The target is a restriction endonuclease type IV Mrr domain-containing protein from Catenulispora.

Target sequence: MSDALMWSPNNGSGSEATVVEVFSKWLAEQGWELTRLPAHGDYPDIDARHPDGRRLVVEAKGFTRDSSTDLDAGYGQLLRRMKGEPATTYALVVAGTVVRFAQRVPSEVRSALGISLYTVDFTGKVALVDGSPL

Starting nanobody, numbered sequentially along the chain: EVQLVESGGGLVQAGESLRLSCAASGSISGYEFLGWYRQPPGKQREGVAAIYGDGNIQYAESVKGRFAISKANAKNTVYLQMNSLRPEDTAVYYCKVILDFDMYWGQGTQVTVSS

Predicted starting complex, target first:
């Protein structure tokens, strides 16, 4: 009973782990190959490569009591990883319940920084909020 | 602490309608999420309809145009109007509410749609 309640695909409040799982599966369906990352350390939540030579670096945020601060930190995490590597793009993927915190940074600023914003909704569906489609 | 009680389930024939209710024991006016999920026989729980805290309403593709989620603030109740029911809609339906960063689930109500 309780496990079924916790397992639900992104239920609008999804944990970061659930957001990562759903988005990773969606990326794999789009032909992206996910880099294996250590469990600890200063690594992005998702690091993926496409056979066409592109790389994608993603920070994921789920719903928490501290979501307002967590979303701001997510932008900082992405900015620190922008080292000018060729063919590299950046995304922030968030649970639907916290997308409003990600949108406090105006879409024009995300565009100027090359950050795409995705949401994982309560059914587990991935949607581009704004930015470049993959 | 909020308790959620679903009602309105039952046995109906394909093409008929049902309205599910989810009564909360306390105010839901400050919600971050109001939603309905269902668990079909032998399958995992899946999202059906949701109202987010910003007022955005979303539906699973399989129910768009047939189901409608709503709420009545004065009654602290969330509703799911289910029209044009199909045998595939057979499931236990669960209400979920997120309020003050706490997640609450109802115990579920059975909906059975016969062909």
């Amino acid at each position: 009973m309780s496990d079924a309640l916790m397992w639900s695909p992104n239920n609008g409040s999804g944990s970061e782990a659930t957001v990562v799982e759903v988005f990773s599966k969606w990326l794999a369906e789009q032909g992206w190959e996910l880099t294996r990352l250590p469990a600890h350390g200063d690594y992005p939540d998702i690091d993926a490569r496409h056979p066409d030579g592109r790389r994608l670096v993603v920070e994921a945020k789920g719903f928490t009591r501290d979501s307002s601060t967590d979303l701001d930190a997510g932008y900082g995490q992405l900015l620190r990883r922008m080292k000018g590597e060729p063919a590299t793009t950046y995304a922030l993927v968030v649970a639907g319940t916290v997308v409003r915190f990600a949108q406090r940074v105006p879409s024009e600023v995300r565009s100027a920084l090359g950050i795409s914003l995705y949401t994982v909704d309560f059914t587990g569906k991935v949607a581009l909020v704004d930015g470049s489609p993959l | 602490e909020v308790q959620l009680v679903e009602s309105g389930g039952g046995l109906v024939q394909a093409g008929e309608s049902l309205r599910l209710s989810c009564a909360a024991s306390g105010s839901i006016s400050g919600y971050e999420f109001l939603g309905w999920y269902r668990q079909p026989p032998g399958k995992q729980r899946e999202g059906v309809a949701a109202i987010y805290g910003d007022g955005n309403i979303q539906y699973a593709e399989s129910v768009k145009g047939r189901f409608a989620i709503s709420k009545a603030n004065a009654k602290n109740t969330v509703y799911l109007q289910m029209n044009s029911l199909r045998p595939e809609d057979t499931a236990v339906y669960y209400c979920k509410v997120i309020l003050d960063f706490d997640m609450y689930w109802g115990q579920g109500t059975q909906v059975t749609v016969s062909s």

Every structure and every effect on binding described here comes from computation rather than experiment.

## Trial 1: Y52L/F101L

Leucine replaces two aromatic binder residues. Y52 in CDR2 lies against target G96 and T97 and hydrogen-bonds to the F122 backbone, while F101 in CDR3 rests on target F63 and R65. The pair is predicted to be strongly deleterious, and the starting design remains the parent. The variant cannot be placed reliably. Leucine's inability to form the tyrosine's hydrogen bond may contribute.

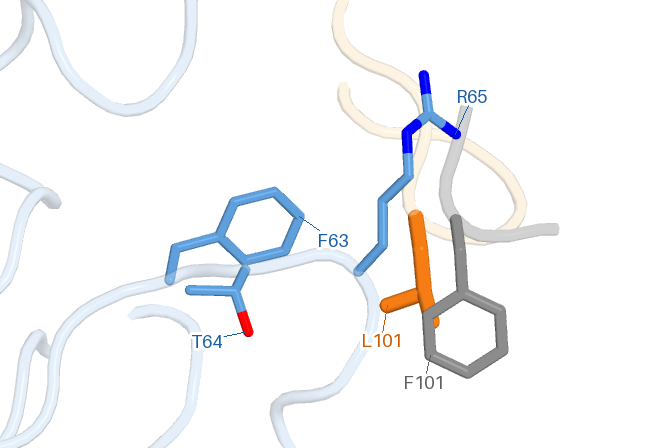
F101L beside target F63, T64 and R65, with the old side chain gray, the new one orange and target residues blue. Only one of the repeated predictions is pictured each time, with dashes for its possible hydrogen bonds; some don't hold up in repeat predictions, and the text doesn't count them.

## Trial 2: Q58V/K96Q

Binder Q58 in CDR2 contacts target F122, and K96 in CDR3 hydrogen-bonds to target S13. Together the mutations are expected to enhance affinity, and the variant becomes the parent. V58 meets both D121 and F122, whereas Q96 only grazes target N11 and G12. Binder E32 trades target F63 for a salt bridge with R100. Nonpolar valine plausibly suits the F122 ring, although its contribution is not isolated.

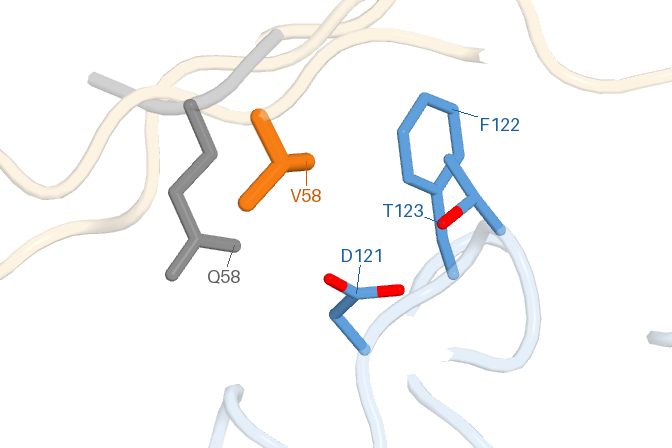
Q58V with target D121, F122 and T123.

## Trial 3: Y52R/I98V/D100G

Binder Y52 now touches target D121 as well as its earlier partners. In CDR3, I98 sits against target S13 and F63, and D100 brushes target R65. A large reduction in affinity is expected, and no dependable binding arrangement emerges. Arginine may fit the tyrosine's site poorly, and the shorter valine offers F63 less surface.

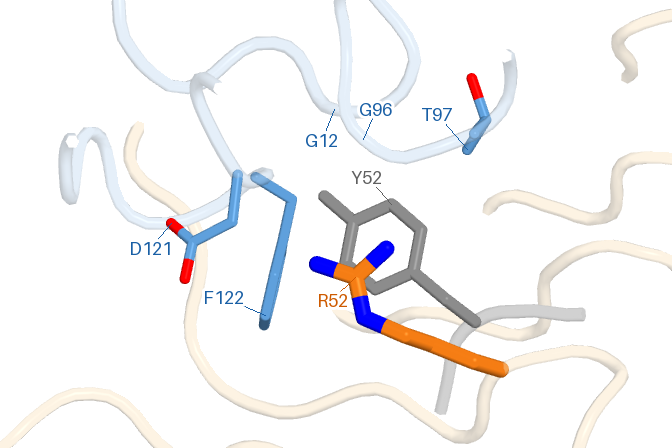
Y52R among target G12, G96, T97, D121 and F122.

## Trial 4: E32Y/F33W

Both mutations enlarge CDR1 residues: E32, which pairs with target R100, and F33, which contacts target G12, T97 and F122. They are predicted to be strongly deleterious. The resulting complex is uncertain, but tyrosine cannot preserve the salt bridge, and the added bulk may crowd the target loops.

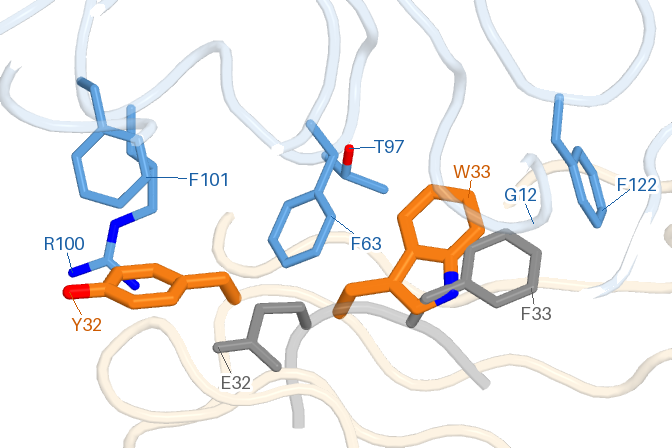
E32Y/F33W with target G12, F63, T97, R100, F101 and F122.

## Trial 5: E32D/F33V

The same binder positions now shrink, shortening the acid that reaches target R100 and removing the ring beside G12, T97 and F122. Affinity is expected to fall sharply. Without a trustworthy model of the complex, reduced reach is only a tentative explanation.

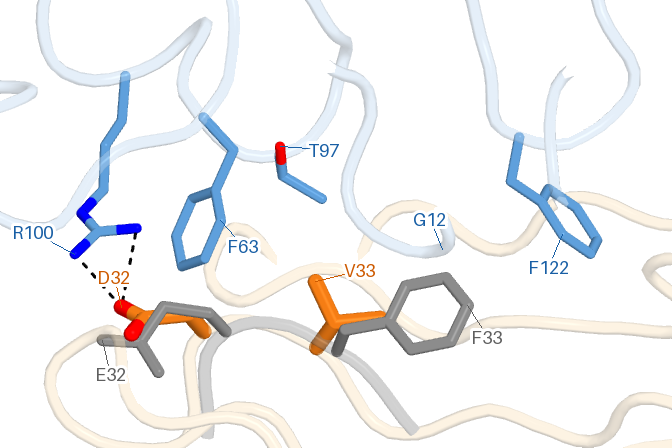
E32D/F33V with target G12, F63, T97, R100 and F122.

## Trial 6: F33S/D102K

Serine replaces the binder's F33 ring, and lysine reverses the charge of CDR3 residue D102, a salt-bridge partner of target R65. The combination is predicted to be neutral, and the parent is retained. S33 and K102 only skim target T97 and F63, respectively. The binder shifts, bringing its E32, Y37 and D54 against target F101, G12 and V99, respectively, which may offset the losses.

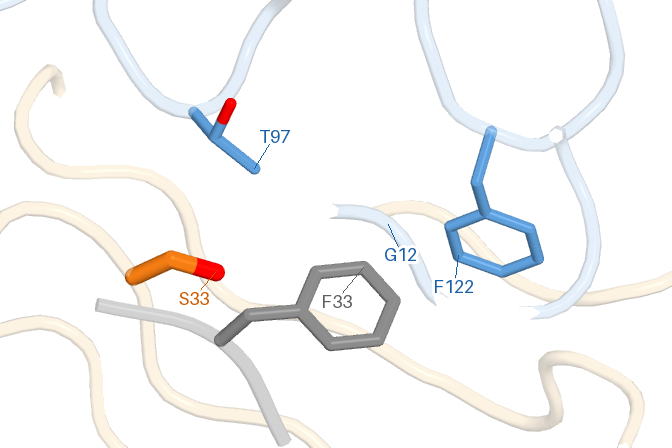
F33S with target G12, T97 and F122.

## Trial 7: F33Y/I98L

Binder F33, lying by target G12, T97 and F122, gains a hydroxyl, while I98, by target S13 and F63, changes its branching. These mutations are expected to reduce affinity. Y33 keeps T97 and F122 but loses G12, and L98 exchanges S13 for T97. Framework residue Y37 also parts from F122, suggesting that even conservative changes can disturb the fit here.

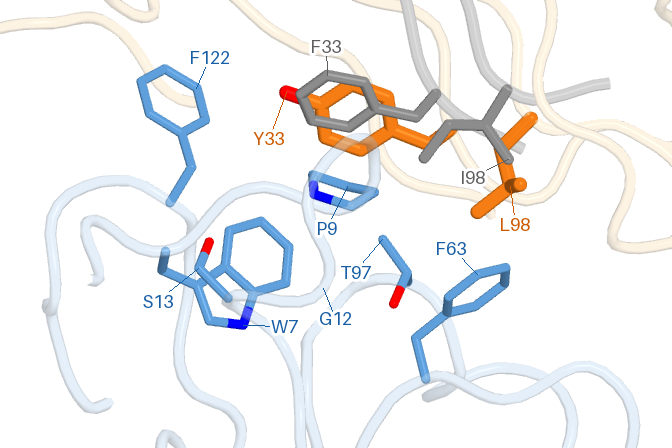
F33Y/I98L with target residues including G12, S13, F63, T97 and F122.

## Trial 8: E32Q/Y52N/Y59N

Amides replace binder E32, the partner of target R100; Y52, bonded to the target F122 backbone; and Y59, a CDR2 residue at the fringe of target T123. The prediction is strongly deleterious. In a shifted complex, Q32 rests on target F63, N59 remains peripheral, and N52 scarcely reaches target T97. Loss of the broad Y52 contact is a likely cause, perhaps compounded by the missing salt bridge.

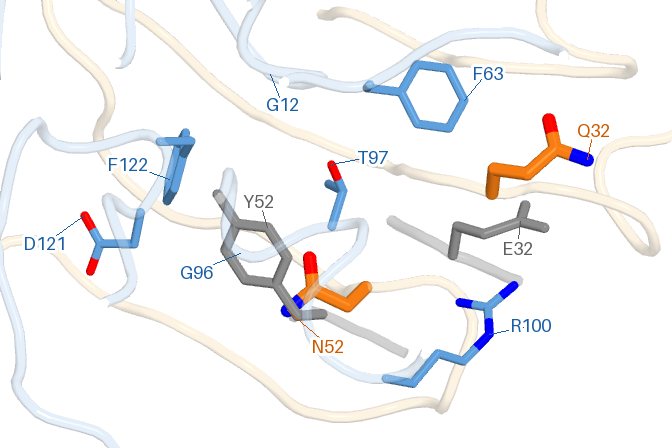
E32Q/Y52N with target residues including F63, G96, T97, R100 and F122.

## Trial 9: F33W/A50E

Binder F33 and the small CDR2 residue A50 both border target F122. Enlarging them is expected to reduce affinity greatly, and the variant has no reliable placement. Glutamate probably brings unwelcome bulk and charge to a hydrophobic ring, although tryptophan, also present in trial 4, could be responsible.

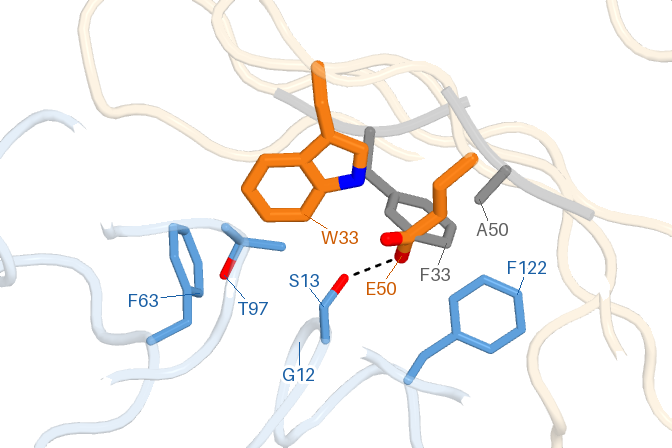
F33W/A50E with target G12, S13, F63, T97 and F122.

## Trial 10: N56R/M103Q

N56 in CDR2 has no consistent target partner, whereas M103 in CDR3 lies against target N11 and F63. The pair is predicted to be beneficial and is carried into the new parent. R56 hydrogen-bonds to the target G96 backbone and contacts V99, while Q103 hydrogen-bonds to target S13. Either new polar interaction could underlie the gain, which comes even though binder E32 leaves target R100 for F63.

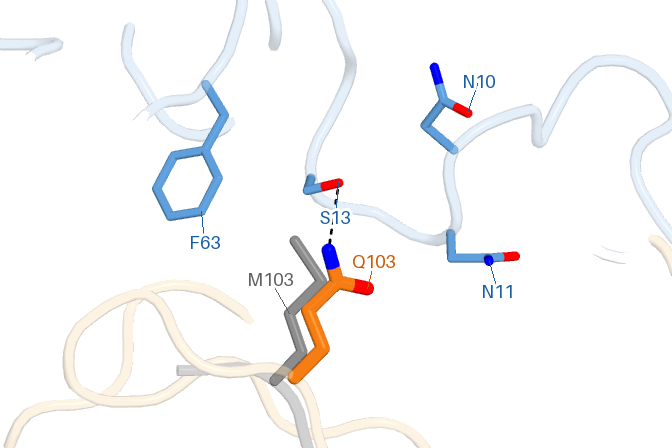
M103Q with target N10, N11, S13 and F63.

## Trial 11: V58R/Q96K

Positive charges replace binder V58, which contacts target D121 and F122, and Q96, which grazes target N11 and G12. Reduced affinity is expected. R58 retains F122 but forms no salt bridge with D121, and K96 only brushes target G12 and S13. The charges may therefore give up some hydration without gaining good partners.

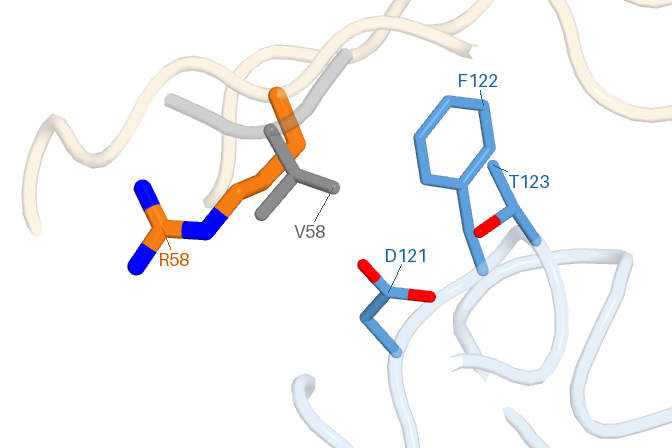
V58R with target D121, F122 and T123.

## Trial 12: F33L/Q96K

Here lysine at the weakly engaged binder position 96 accompanies leucine in place of F33, the ring by target G12, T97 and F122. The result is predicted to be deleterious. K96 bonds to the target N11 backbone, but L33 keeps only T97. As the binder shifts, its Y37 leaves F122 and its R56 loses the bond to target G96, losses that may outweigh the gains.

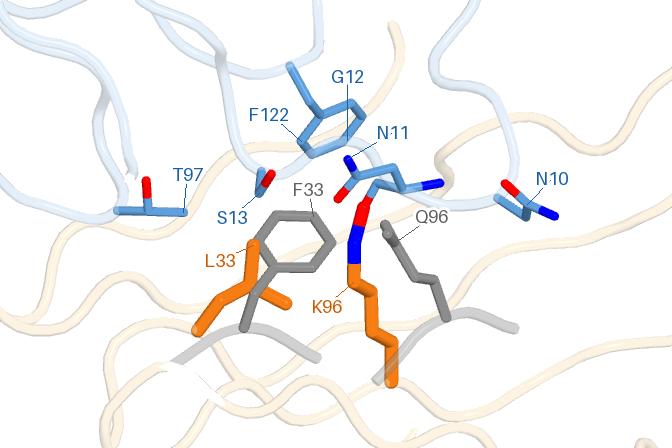
F33L/Q96K with target N10, N11, G12, S13, T97 and F122.

## Trial 13: E32N/I57D

Binder E32 rests on target F63, while I57 in CDR2 makes no lasting contact. The mutations are expected to reduce affinity. N32 only skirts target F63, T97 and R100, and binder F101 loses target T64. D57 remains unengaged, so the contacts do not explain any part it plays.

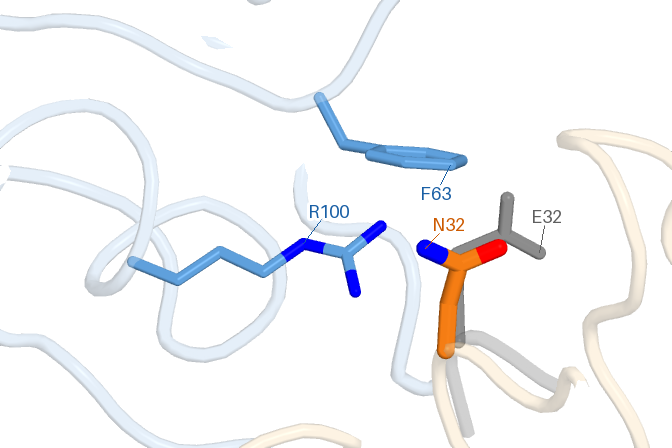
E32N with target F63 and R100.

## Trial 14: F33N/D100G

This trial alters binder F33, beside target G12, T97 and F122, and binder D100, whose backbone hydrogen-bonds to target R65. A deleterious effect is predicted. N33 retains only T97, and G100 lightly touches target F63 and F101. The binder also moves, losing the same Y37 and R56 interactions as in trial 12, which may account for the decline.

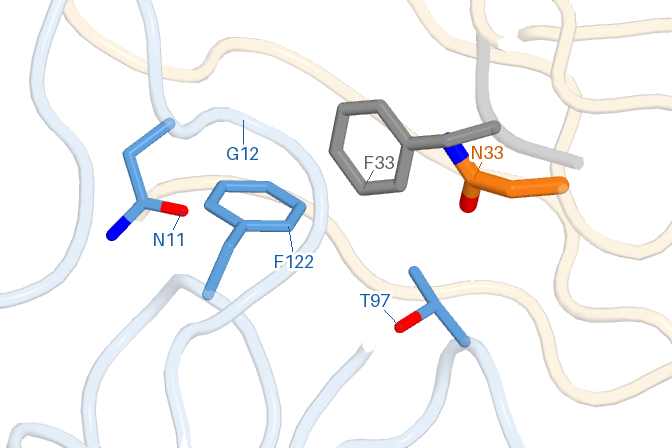
F33N with target N11, G12, T97 and F122.

## Trial 15: E32N/G53P/Q96K

In the parent, E32 contacts target F63, G53 in CDR2 has no regular partner, and Q96 grazes target N11 and G12. Changing all three is expected to reduce affinity severely. Yet in the shifted complex, N32 bonds to target R100, P53 meets V99 and R100, and K96 bonds to N11 and S13. Binder R56 loses target G96 and V99, perhaps because rigid proline distorts CDR2.

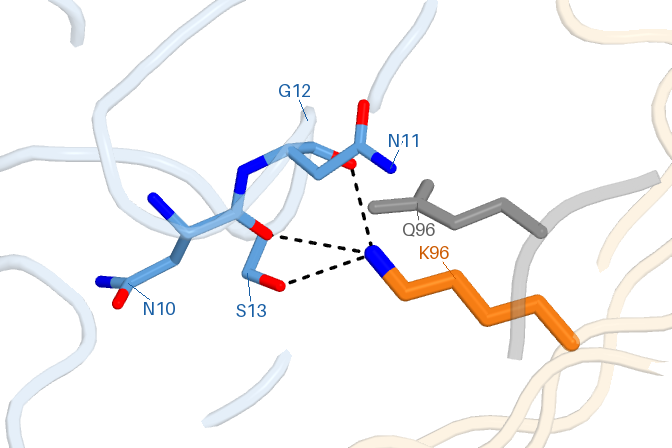
Q96K with target N10, N11, G12 and S13.

## Trial 16: E32D/Y52L

Binder E32, on target F63, is shortened, and leucine replaces Y52, which covers target G96 and T97 and bonds to the F122 backbone. The pair is predicted to be strongly deleterious. D32 forms a salt bridge with target R100, but L52 keeps only G96. The charge pair apparently cannot compensate for the tyrosine's ring and hydroxyl.

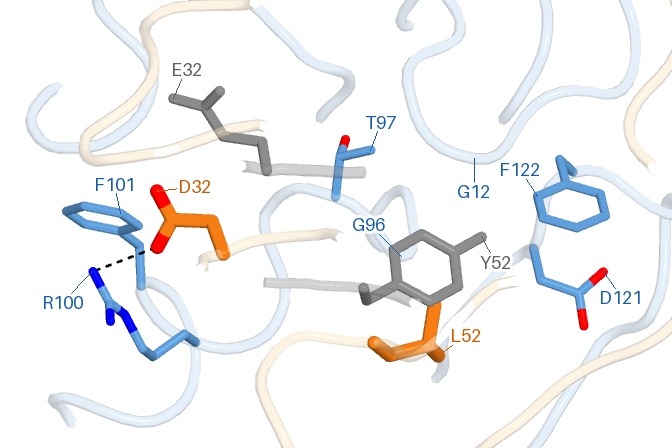
E32D/Y52L with target residues including G96, T97, R100 and F122.

## Trial 17: E32N/Q96K/F101I

The affected binder residues are E32, on target F63; Q96, near target N11 and G12; and F101, against target F63, T64 and R65. The combination is expected to enhance affinity and is retained. K96 hydrogen-bonds to target S13, I101 contacts target R65 and F101, and N32 makes only glancing contacts.

The binder shifts so that its G30 and Y31 backbones bond to target R100, while its F33 and Y37 leave F122 and its R56 loses the G96 bond. Because trial 15 shares E32N/Q96K, the difference lies in adding F101I, keeping G53, or both.

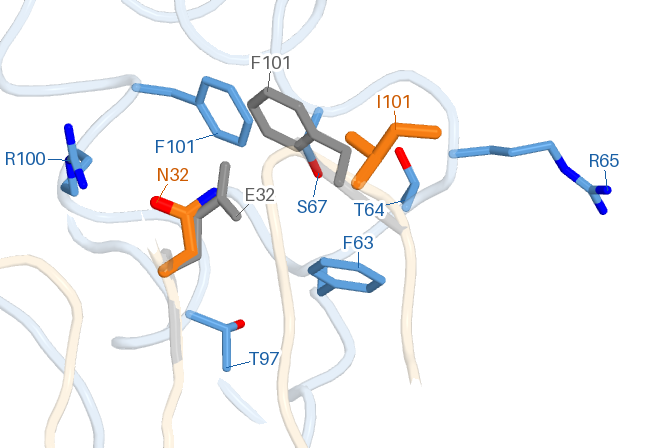
E32N/F101I with target F63, T64, R65, S67, T97, R100 and F101, the old binder overlaid on the new pose.

## The final design and its interface

The best design is the trial 17 variant, E32N/N56R/Q58V/F101I/M103Q, with position 96 restored to lysine. Its interface is modelled with confidence, and its predicted affinity is far above that of the starting nanobody.

Final sequence: EVQLVESGGGLVQAGESLRLSCAASGSISGYNFLGWYRQPPGKQREGVAAIYGDGRIVYAESVKGRFAISKANAKNTVYLQMNSLRPEDTAVYYCKVILDIDQYWGQGTQVTVSS

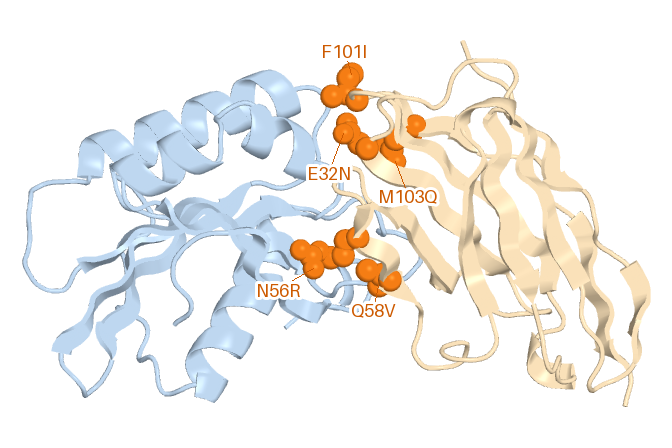
The final complex, with the target pale blue, the binder pale orange and side chains that differ from the start as orange spheres.

Since mutations always come in groups, preferences at single positions remain inferences. The predictions most consistently favor tyrosine at binder position 52, spanning target G96, T97, D121 and F122 and bonding to the F122 backbone. Compact nonpolar residues, A50 and V58, complete the binder's surface around F122. In CDR3, they favor hydrophobic I98 against target F63 and T97, hydrophobic I101 against target R65 and F101, and the hydrogen-bonding K96 and Q103 toward target S13. Target R100 can be satisfied by the CDR1 backbone, so binder position 32 need not be acidic.

The predictions argue against replacing binder Y52, placing charges at positions 50 or 58, or introducing proline at 53. Phenylalanine is the safest choice at binder position 33: both tryptophan variants fare very poorly, and only serine, alongside D102K and a shifted binder, is predicted to be tolerated.